Designing a nanobody against ATG12

The binder covers a surface of ATG12 made of beta strands, a neighbouring helix and nearby loops, where lysines lie among hydrophobic side chains. The target is a ubiquitin-like autophagy protein, here from Neocallimastigaceae. All structures and binding effects below are computed, not measured.

Target sequence: MSEKIIVRFRAVGDAPLLKSPVFKVDGNKEFSTLINGLKIKLKQCSNLHFYINNSFSPSPDEIINNLYKCFGSGGELQVNYANMPAYG

Starting nanobody: DVQLVESGGGSVQAGGSLRLSCAASGRTVDLQTMAWFRQAPGKEREFVVAINLIDGDTSYADSVKGRFTISVDNAKDTVYLQMNSLKPEDTAVYYCAADTPYNSGSEEYRYWGLGTQVTVSS

Here is the predicted structure of the unmutated complex.
């Protein structure tokens, strides 16, 4: 088993779409590494908000492996992103 | 689609340095990995280095560890290969590749550049 985690990004609302939304990422990296990488690739420095399930926004320094242990399903960690803060 | 254009190749004496560039253009937002491969005359193409464009993780072939360094400018969709302490056995055409999980020795990458020649004289 490699240390890579499969992360599936899901655009919510009018957020920019990805044709290839599934990424293999190093599970030892922080969540901030992942979201900053995606913001740069989308060429959006704007108000993208990242959350898991309904509205859980991980701390930027949370380790991706820990998020996978807590929230992973079907071999993947799904991370939603939207232009605005998560829904209340 | 994505186009890759290498540059920076040339001739140098052993012990010297070169810096290669690979500029990606087109629909680059979906690219996950970029890599360098090389092929010397009469030899099979070999993996040199790859970088994951999302998490920044790198993987180097053993033959270049400590001498070559990959870096990326995500704003320009360009990767660089700094090659130091060059040896005659580094002489090859260097190819940029993109769009597959990076892995050593694999030619599974979807997009390939045309290559840039690097010649190292003894």
């Amino acid at each position: 088993m490699s240390e890579k985690i499969i992360v599936r990004f899901r655009a919510v609302g009018d957020a920019p779409l990805l044709k290839s939304p599934v990424f293999k990422v190093d599970g030892n990296k922080e969540f901030s590494t992942l979201i900053n990488g995606l913001k740069i690739k989308l060429k959006q420095c704007s108000n993208l908000h990242f959350y898991i399930n309904n509205s859980f926004s991980p701390s930027p320094d949370e380790i991706i492996n820990n998020l996978y242990k807590c929230f992973g399903s079907g071999g993947e960690l799904q991370v939603n992103y939207a232009n605005m803060p998560a829904y209340g | 689609d994505v186009q890759l254009v290498e540059s920076g190749g040339g001739s140098v004496q052993a012990g010297g340095s070169l810096r290669l560039s690979c500029a990606a253009s087109g629909r680059t937002v979906d690219l996950q990995t970029m890599a360098w491969f090389r092929q010397a005359p009469g030899k099979e193409r070999e993996f040199v280095v790859a970088i994951n464009l999302i998490d920044g993780d790198t993987s180097y072939a053993d033959s270049v560890k400590g001498r070559f360094t990959i870096s990326v400018d995500n704003a320009k969709d360009t990767v660089y290969l700094q090659m130091n302490s060059l040896k005659p056995e580094d002489t090859a055409v260097y190819y940029c590749a993109a769009d597959t999980p990076y892995n050593s020795g694999s030619e599974e990458y979807r997009y390939w550049g045309l290559g840039t020649q690097v010649t190292v004289s003894s």

Numbering is sequential along each chain, not by an antibody scheme. Each round edits the parent, the best nanobody so far. The starting design has no reliable modelled pose, so its contacts are unknown.

Round 1. N52L and D55T make CDR2 less polar, while Y102F removes a hydroxyl from CDR3. The combination is predicted to impair binding and is dropped. With no dependable pose before or after, contacts offer no explanation.

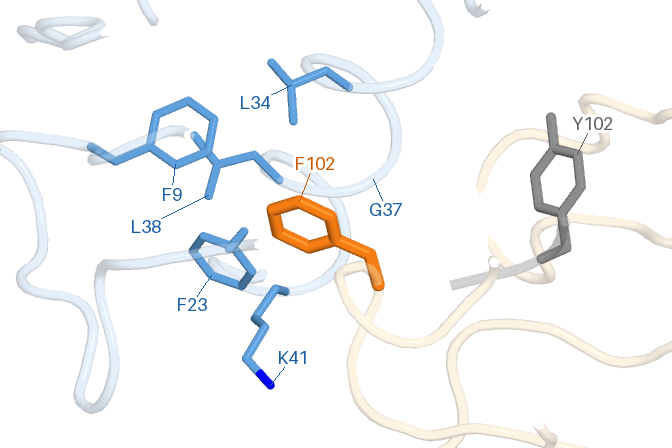
Y102F, with the old binder laid onto the new pose, near target Phe9, Phe23 and Leu34; old side chains are gray, new ones orange and target residues blue. Dashes in these pictures mark polar contacts in a single prediction; the discussion ignores those that don't recur across predictions.

Round 2. V29F and L31F put aromatic rings in CDR1, and L53P constrains the CDR2 backbone. Predicted affinity falls. The placement remains uncertain, the cause is unclear, and the parent stays.

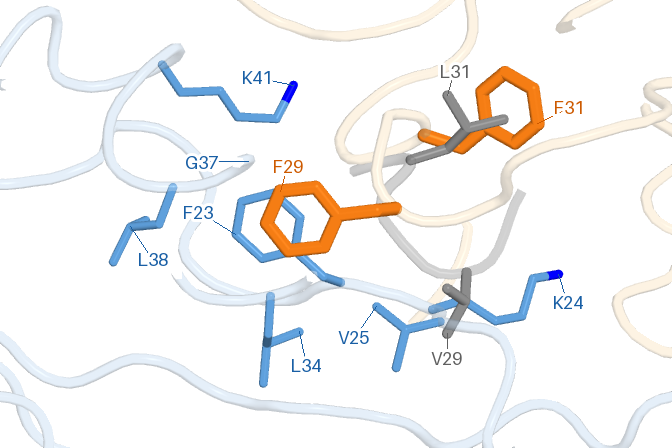
V29F and L31F, with the old binder laid onto the new pose, near target Phe23, Leu38 and Lys41.

Round 3. R27E reverses a CDR1 charge, I54M removes a branch in CDR2, and P101Q frees the CDR3 backbone. Together they are predicted to improve binding, and all pass into the new parent. A pose emerges in which Glu27 forms a salt bridge with target Lys19, and Met54 lies against target Phe9, Phe23, Val25, Leu34 and Gly37. Gln101 makes no lasting contact. Charge pairing and a flexible hydrophobic side chain plausibly help, though their contributions cannot be separated.

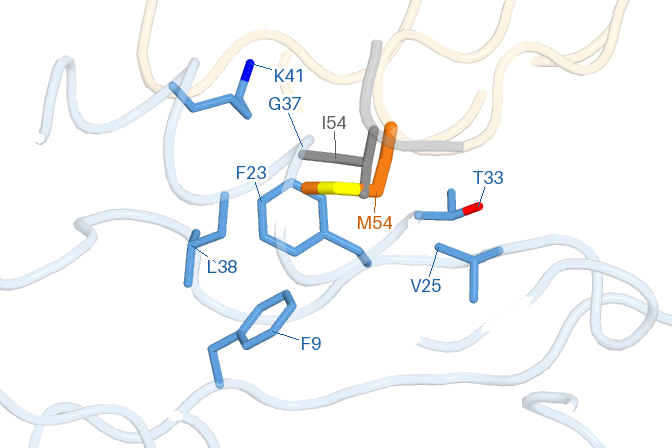
I54M beside target Phe9, Phe23, Val25 and Gly37.

Round 4. Y102M replaces the CDR3 ring that rests on target Lys4 and Lys24. The variant is less likely to bind, by the model, and is discarded. Its pose is no longer reliable. A flat ring may support the long lysine side chains better than methionine does.

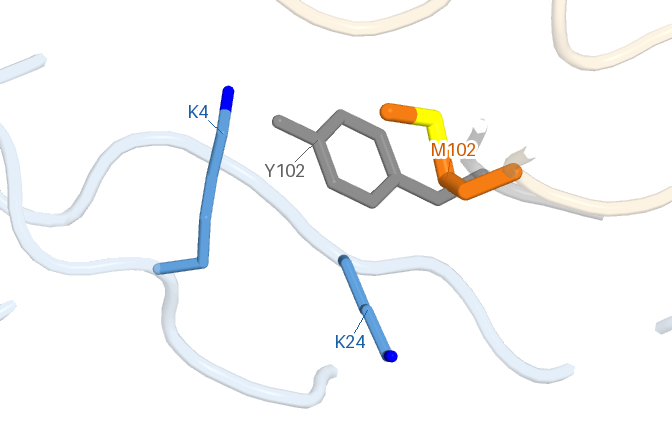
Y102M beside target Lys4 and Lys24.

Round 5. V29A shortens a CDR1 residue that touches target Lys41 and Leu42 and hydrogen-bonds to Lys41 through its backbone. In CDR3, T100R replaces a threonine grazing target Ser20, and Q101A trims a glutamine with no steady partner. The set is predicted to be advantageous and is carried forward. Ala29 keeps the backbone bond, while Arg100 and Ala101 make no steady contact. Binder Gln32 gains a hydrogen bond to the target Lys24 backbone, and Met54 reaches target Lys41, so the benefit may come from the loops settling differently.

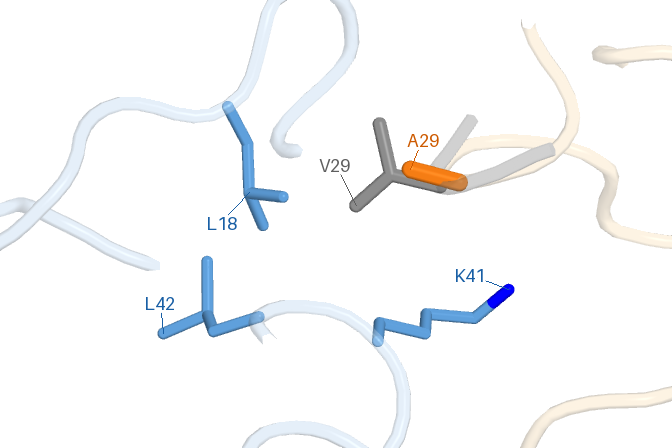
V29A near target Leu18, Lys41 and Leu42.

Round 6. The edits are N52L, D55E and Y102F. Asn52 hydrogen-bonds to the target Lys24 backbone. Asp55 pairs with target Lys4, touches Val25 and Asp26, and bonds to the Asp26 backbone, while Tyr102 rests on target Lys4 and Lys24. Predicted affinity falls sharply, and the edits are rejected. No reliable pose remains. Leucine cannot make the asparagine's side-chain bond, and glutamate may overreach, but neither effect is isolated.

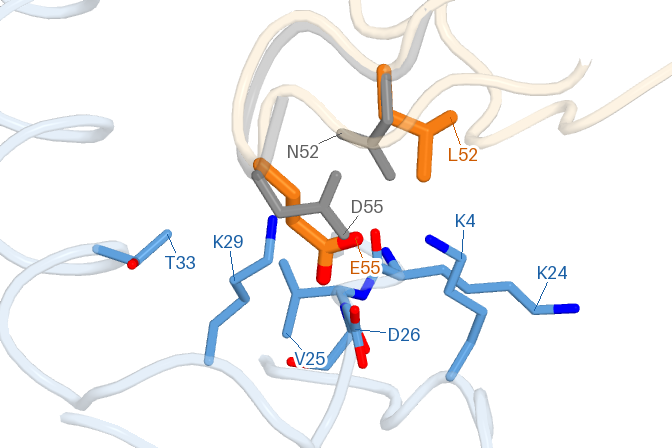
D55E and N52L, laid onto the parent's pose, near target Lys4, Lys24 and Asp26.

Round 7. D30Y replaces a CDR1 aspartate hydrogen-bonded to target Ser20. N52K and D55F replace the CDR2 residues that bond to the target backbone at Lys24 and Asp26. These edits are predicted to be severely damaging and are not kept. The pose becomes uncertain, perhaps because removing acids and adding a lysine ill suits a lysine-rich surface.

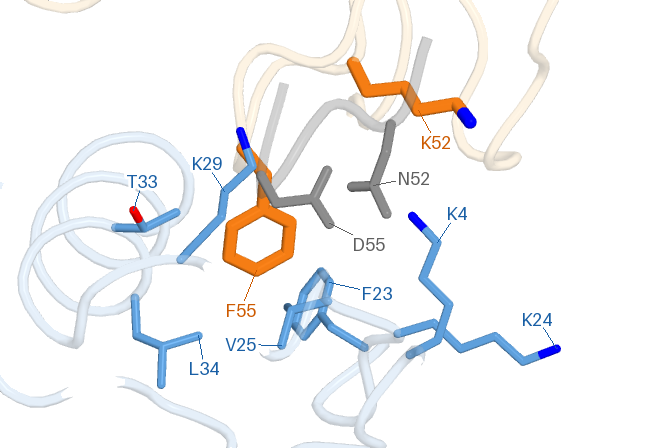
D55F and N52K near target Lys4, Lys24 and Lys29.

Round 8. Q32R alters a CDR1 glutamine that lies on target Phe23 and hydrogen-bonds to the backbone of Val22 and Lys24. It is predicted to diminish binding greatly, so the parent stands. The model finds no dependable pose. Arginine is probably too long here, and it brings positive charge close to the target's lysines.

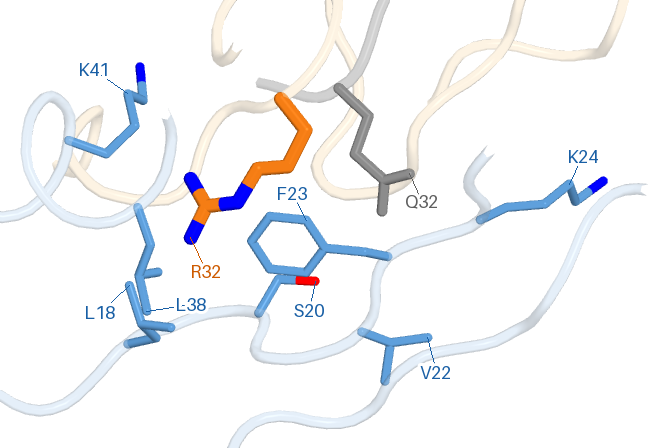
Q32R near target Val22, Phe23, Lys24 and Lys41.

Round 9. E27R reverses the charge paired with target Lys19. M54F replaces the methionine lying on target Phe23, Val25, Gly37 and Lys41, and A101L enlarges an alanine with no steady contact. The variant is far less likely to bind, by the model, and is set aside. Its placement is unresolved. Repulsion from Lys19 or crowding by the larger side chains could be responsible.

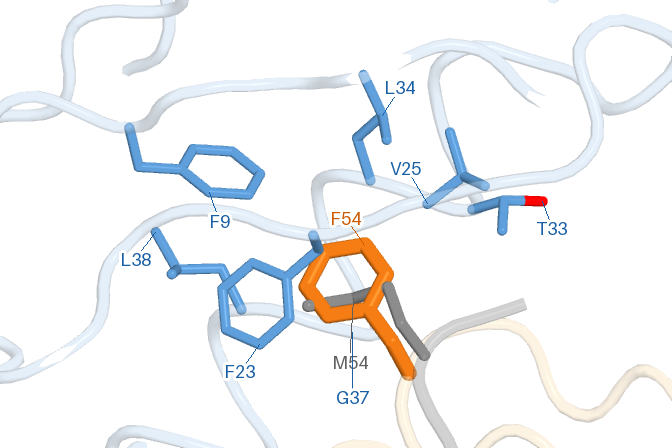
M54F near target Phe9, Phe23, Val25 and Gly37.

Round 10. Q32L puts a hydrocarbon in place of the amide that bonds to the backbone of target Val22 and Lys24. Predicted affinity drops steeply, and Gln32 stays. The pose is lost, which suggests that hydrophobic contact with target Phe23 cannot substitute for hydrogen bonding to the strand.

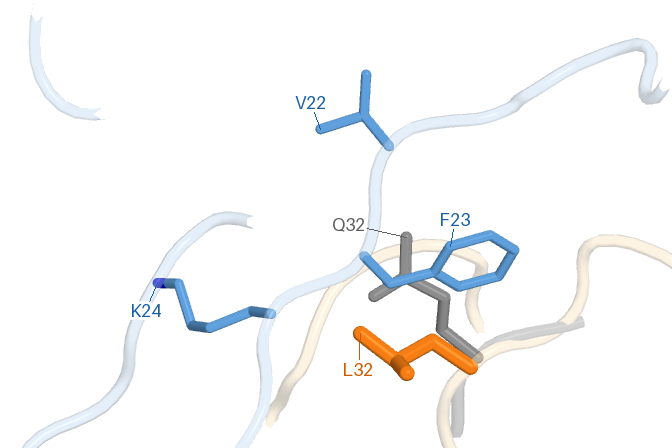
Q32L beside target Val22, Phe23 and Lys24.

Round 11. Q32F, M54H and D55H place rings at the strand-bonding glutamine, the methionine on target Phe23, and the aspartate paired with target Lys4. The trio is predicted to impair binding severely and is dropped. No convincing pose survives. An amide, a hydrophobic contact and a negative charge all change at once, so the blame cannot be assigned.

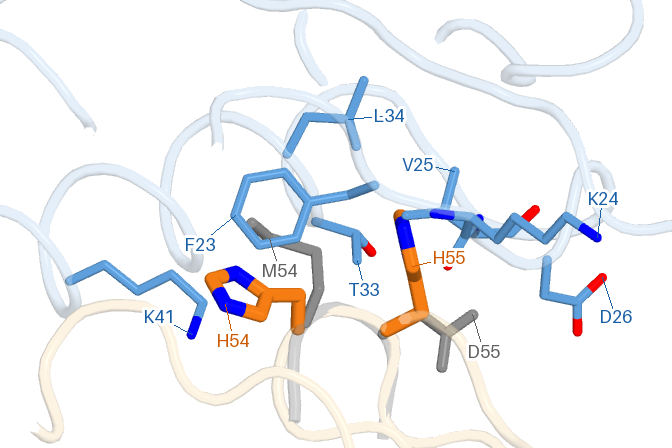
D55H and M54H, laid onto the parent's pose, near target Phe23, Val25 and Asp26.

Round 12. Q32N shortens by one methylene the side chain that touches target Phe23 and bonds to the Val22 and Lys24 backbone. This edit is predicted to boost binding greatly and enters the parent. Asn32 gives up the Val22 bond, keeps the Lys24 bond, and packs against Phe23 and Lys24. Binder Met54 trades target Val25 for Phe9, Asp55 reaches target Lys29, and Tyr102 leaves target Lys4 and Lys24. A shorter amide probably lets the binder sit closer while still hydrogen-bonding to the strand.

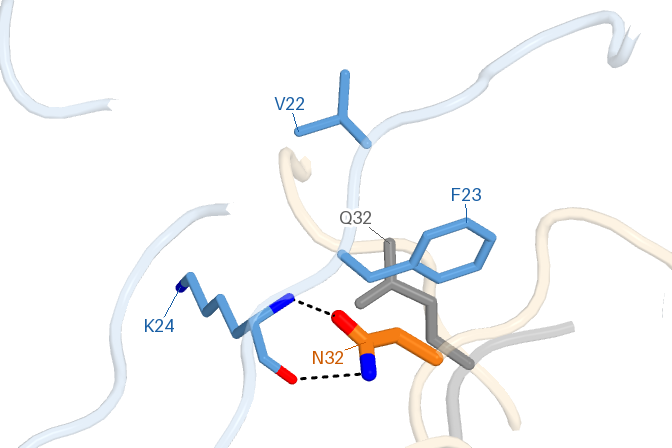
Q32N beside target Val22, Phe23 and Lys24.

Round 13. A101S adds a hydroxyl to an alanine that now nestles against target Val22 and Phe23 and bonds through its backbone to Lys24. Predicted affinity falls markedly, and alanine is retained. Ser101 only brushes target Ser20 and Val22. Binder Asn32 loses its packing on target Lys24, and Tyr102 loses a hydrogen bond to target Glu76. The hydroxyl seems to suit this snug, nonpolar spot poorly.

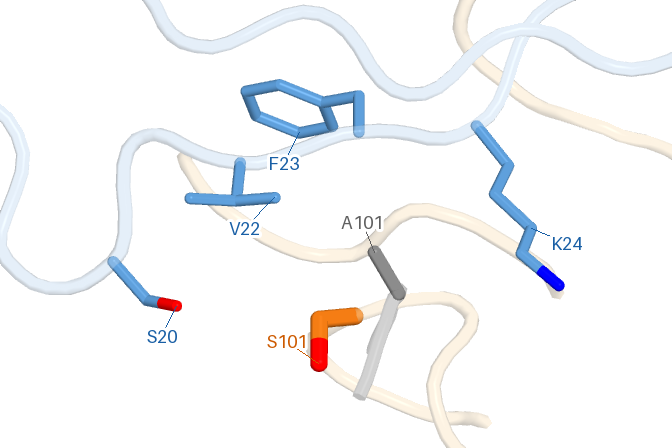
A101S near target Ser20, Val22, Phe23 and Lys24.

Round 14. L31F enlarges a CDR1 residue whose backbone bonds to target Lys41, and D55N neutralizes the partner of target Lys4. Y102F alters a tyrosine now resting on target Ile6 and Val22 and bonded to Glu76. The combination is predicted to be highly damaging and is rejected. The pose becomes unreliable, plausibly because the salt bridge and the hydroxyl's bond disappear together.

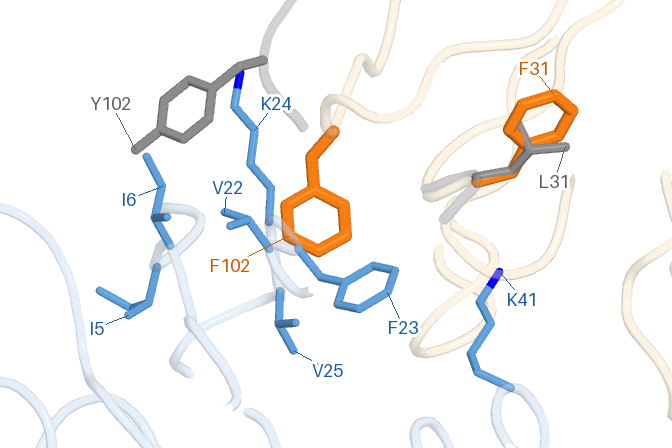
Y102F and L31F, laid onto the parent's pose, near target Ile6, Val22 and Lys41.

Round 15. D30T changes the aspartate touching target Ser20, L31F the leucine bonded to target Lys41, and D55E the aspartate paired with target Lys4. By the model, binding becomes much less likely, and the parent is unchanged. No pose can be trusted. Keeping a negative charge at position 55 is not enough in this combination, although either CDR1 edit could be at fault.

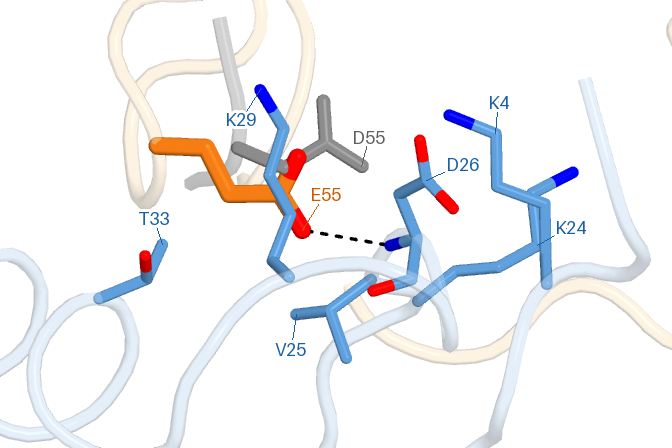
D55E near target Lys4, Asp26 and Lys29.

Round 16. D30Q and L31I change the residues meeting target Ser20 and Lys41, while R100A trims an arginine that skims target Ser20. The set is predicted to diminish binding and is not adopted. Gln30 only grazes target Ser20 and Phe23, Ile31 keeps its backbone bond, and Ala100 has no steady contact. Binder Ala29 loses its bond to target Lys41, and Asn32 and Ala101 lose some packing, suggesting a looser fit.

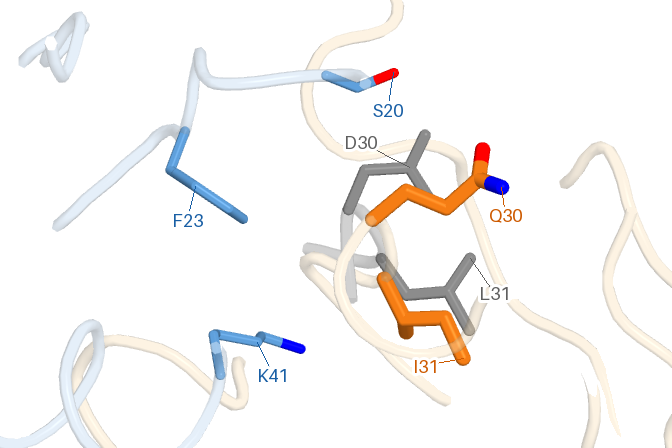
D30Q and L31I near target Ser20, Phe23 and Lys41.

The best design is the parent from round 12, carrying R27E, V29A, Q32N, I54M, T100R and P101A. It has a confidently modelled interface and is predicted to bind far better than the start.

Final nanobody: DVQLVESGGGSVQAGGSLRLSCAASGETADLNTMAWFRQAPGKEREFVVAINLMDGDTSYADSVKGRFTISVDNAKDTVYLQMNSLKPEDTAVYYCAADRAYNSGSEEYRYWGLGTQVTVSS

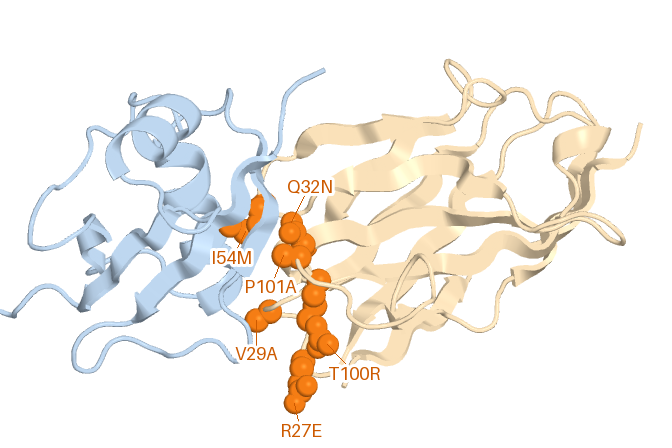
The final complex, with the target pale blue, the binder pale orange and side chains that differ from the start as orange spheres.

The predictions favor a binder that hydrogen-bonds to the target strand around Lys24 and Asp26, using Asn32, Asn52, Asp55 and the backbone of Ala101. Single edits give the clearest evidence: a short amide at position 32, a small nonpolar residue at 101 and, in the earlier pose, tyrosine over methionine at 102. Flexible Met54 covers target Phe9, Phe23 and Gly37, while the backbones of Ala29 and Leu31 hold target Lys41. Acids meet the surrounding target lysines, with Glu27 at Lys19, Asp55 at Lys4, and Asp57 at Lys4 and Lys29, despite nearby Asp26.

The predictions disfavor arginine or leucine at binder position 32 and serine at 101. Rings at 31 or 54, positive charge at 27 or 52, and replacements of Asp55 also look best avoided, though these were judged only alongside other edits.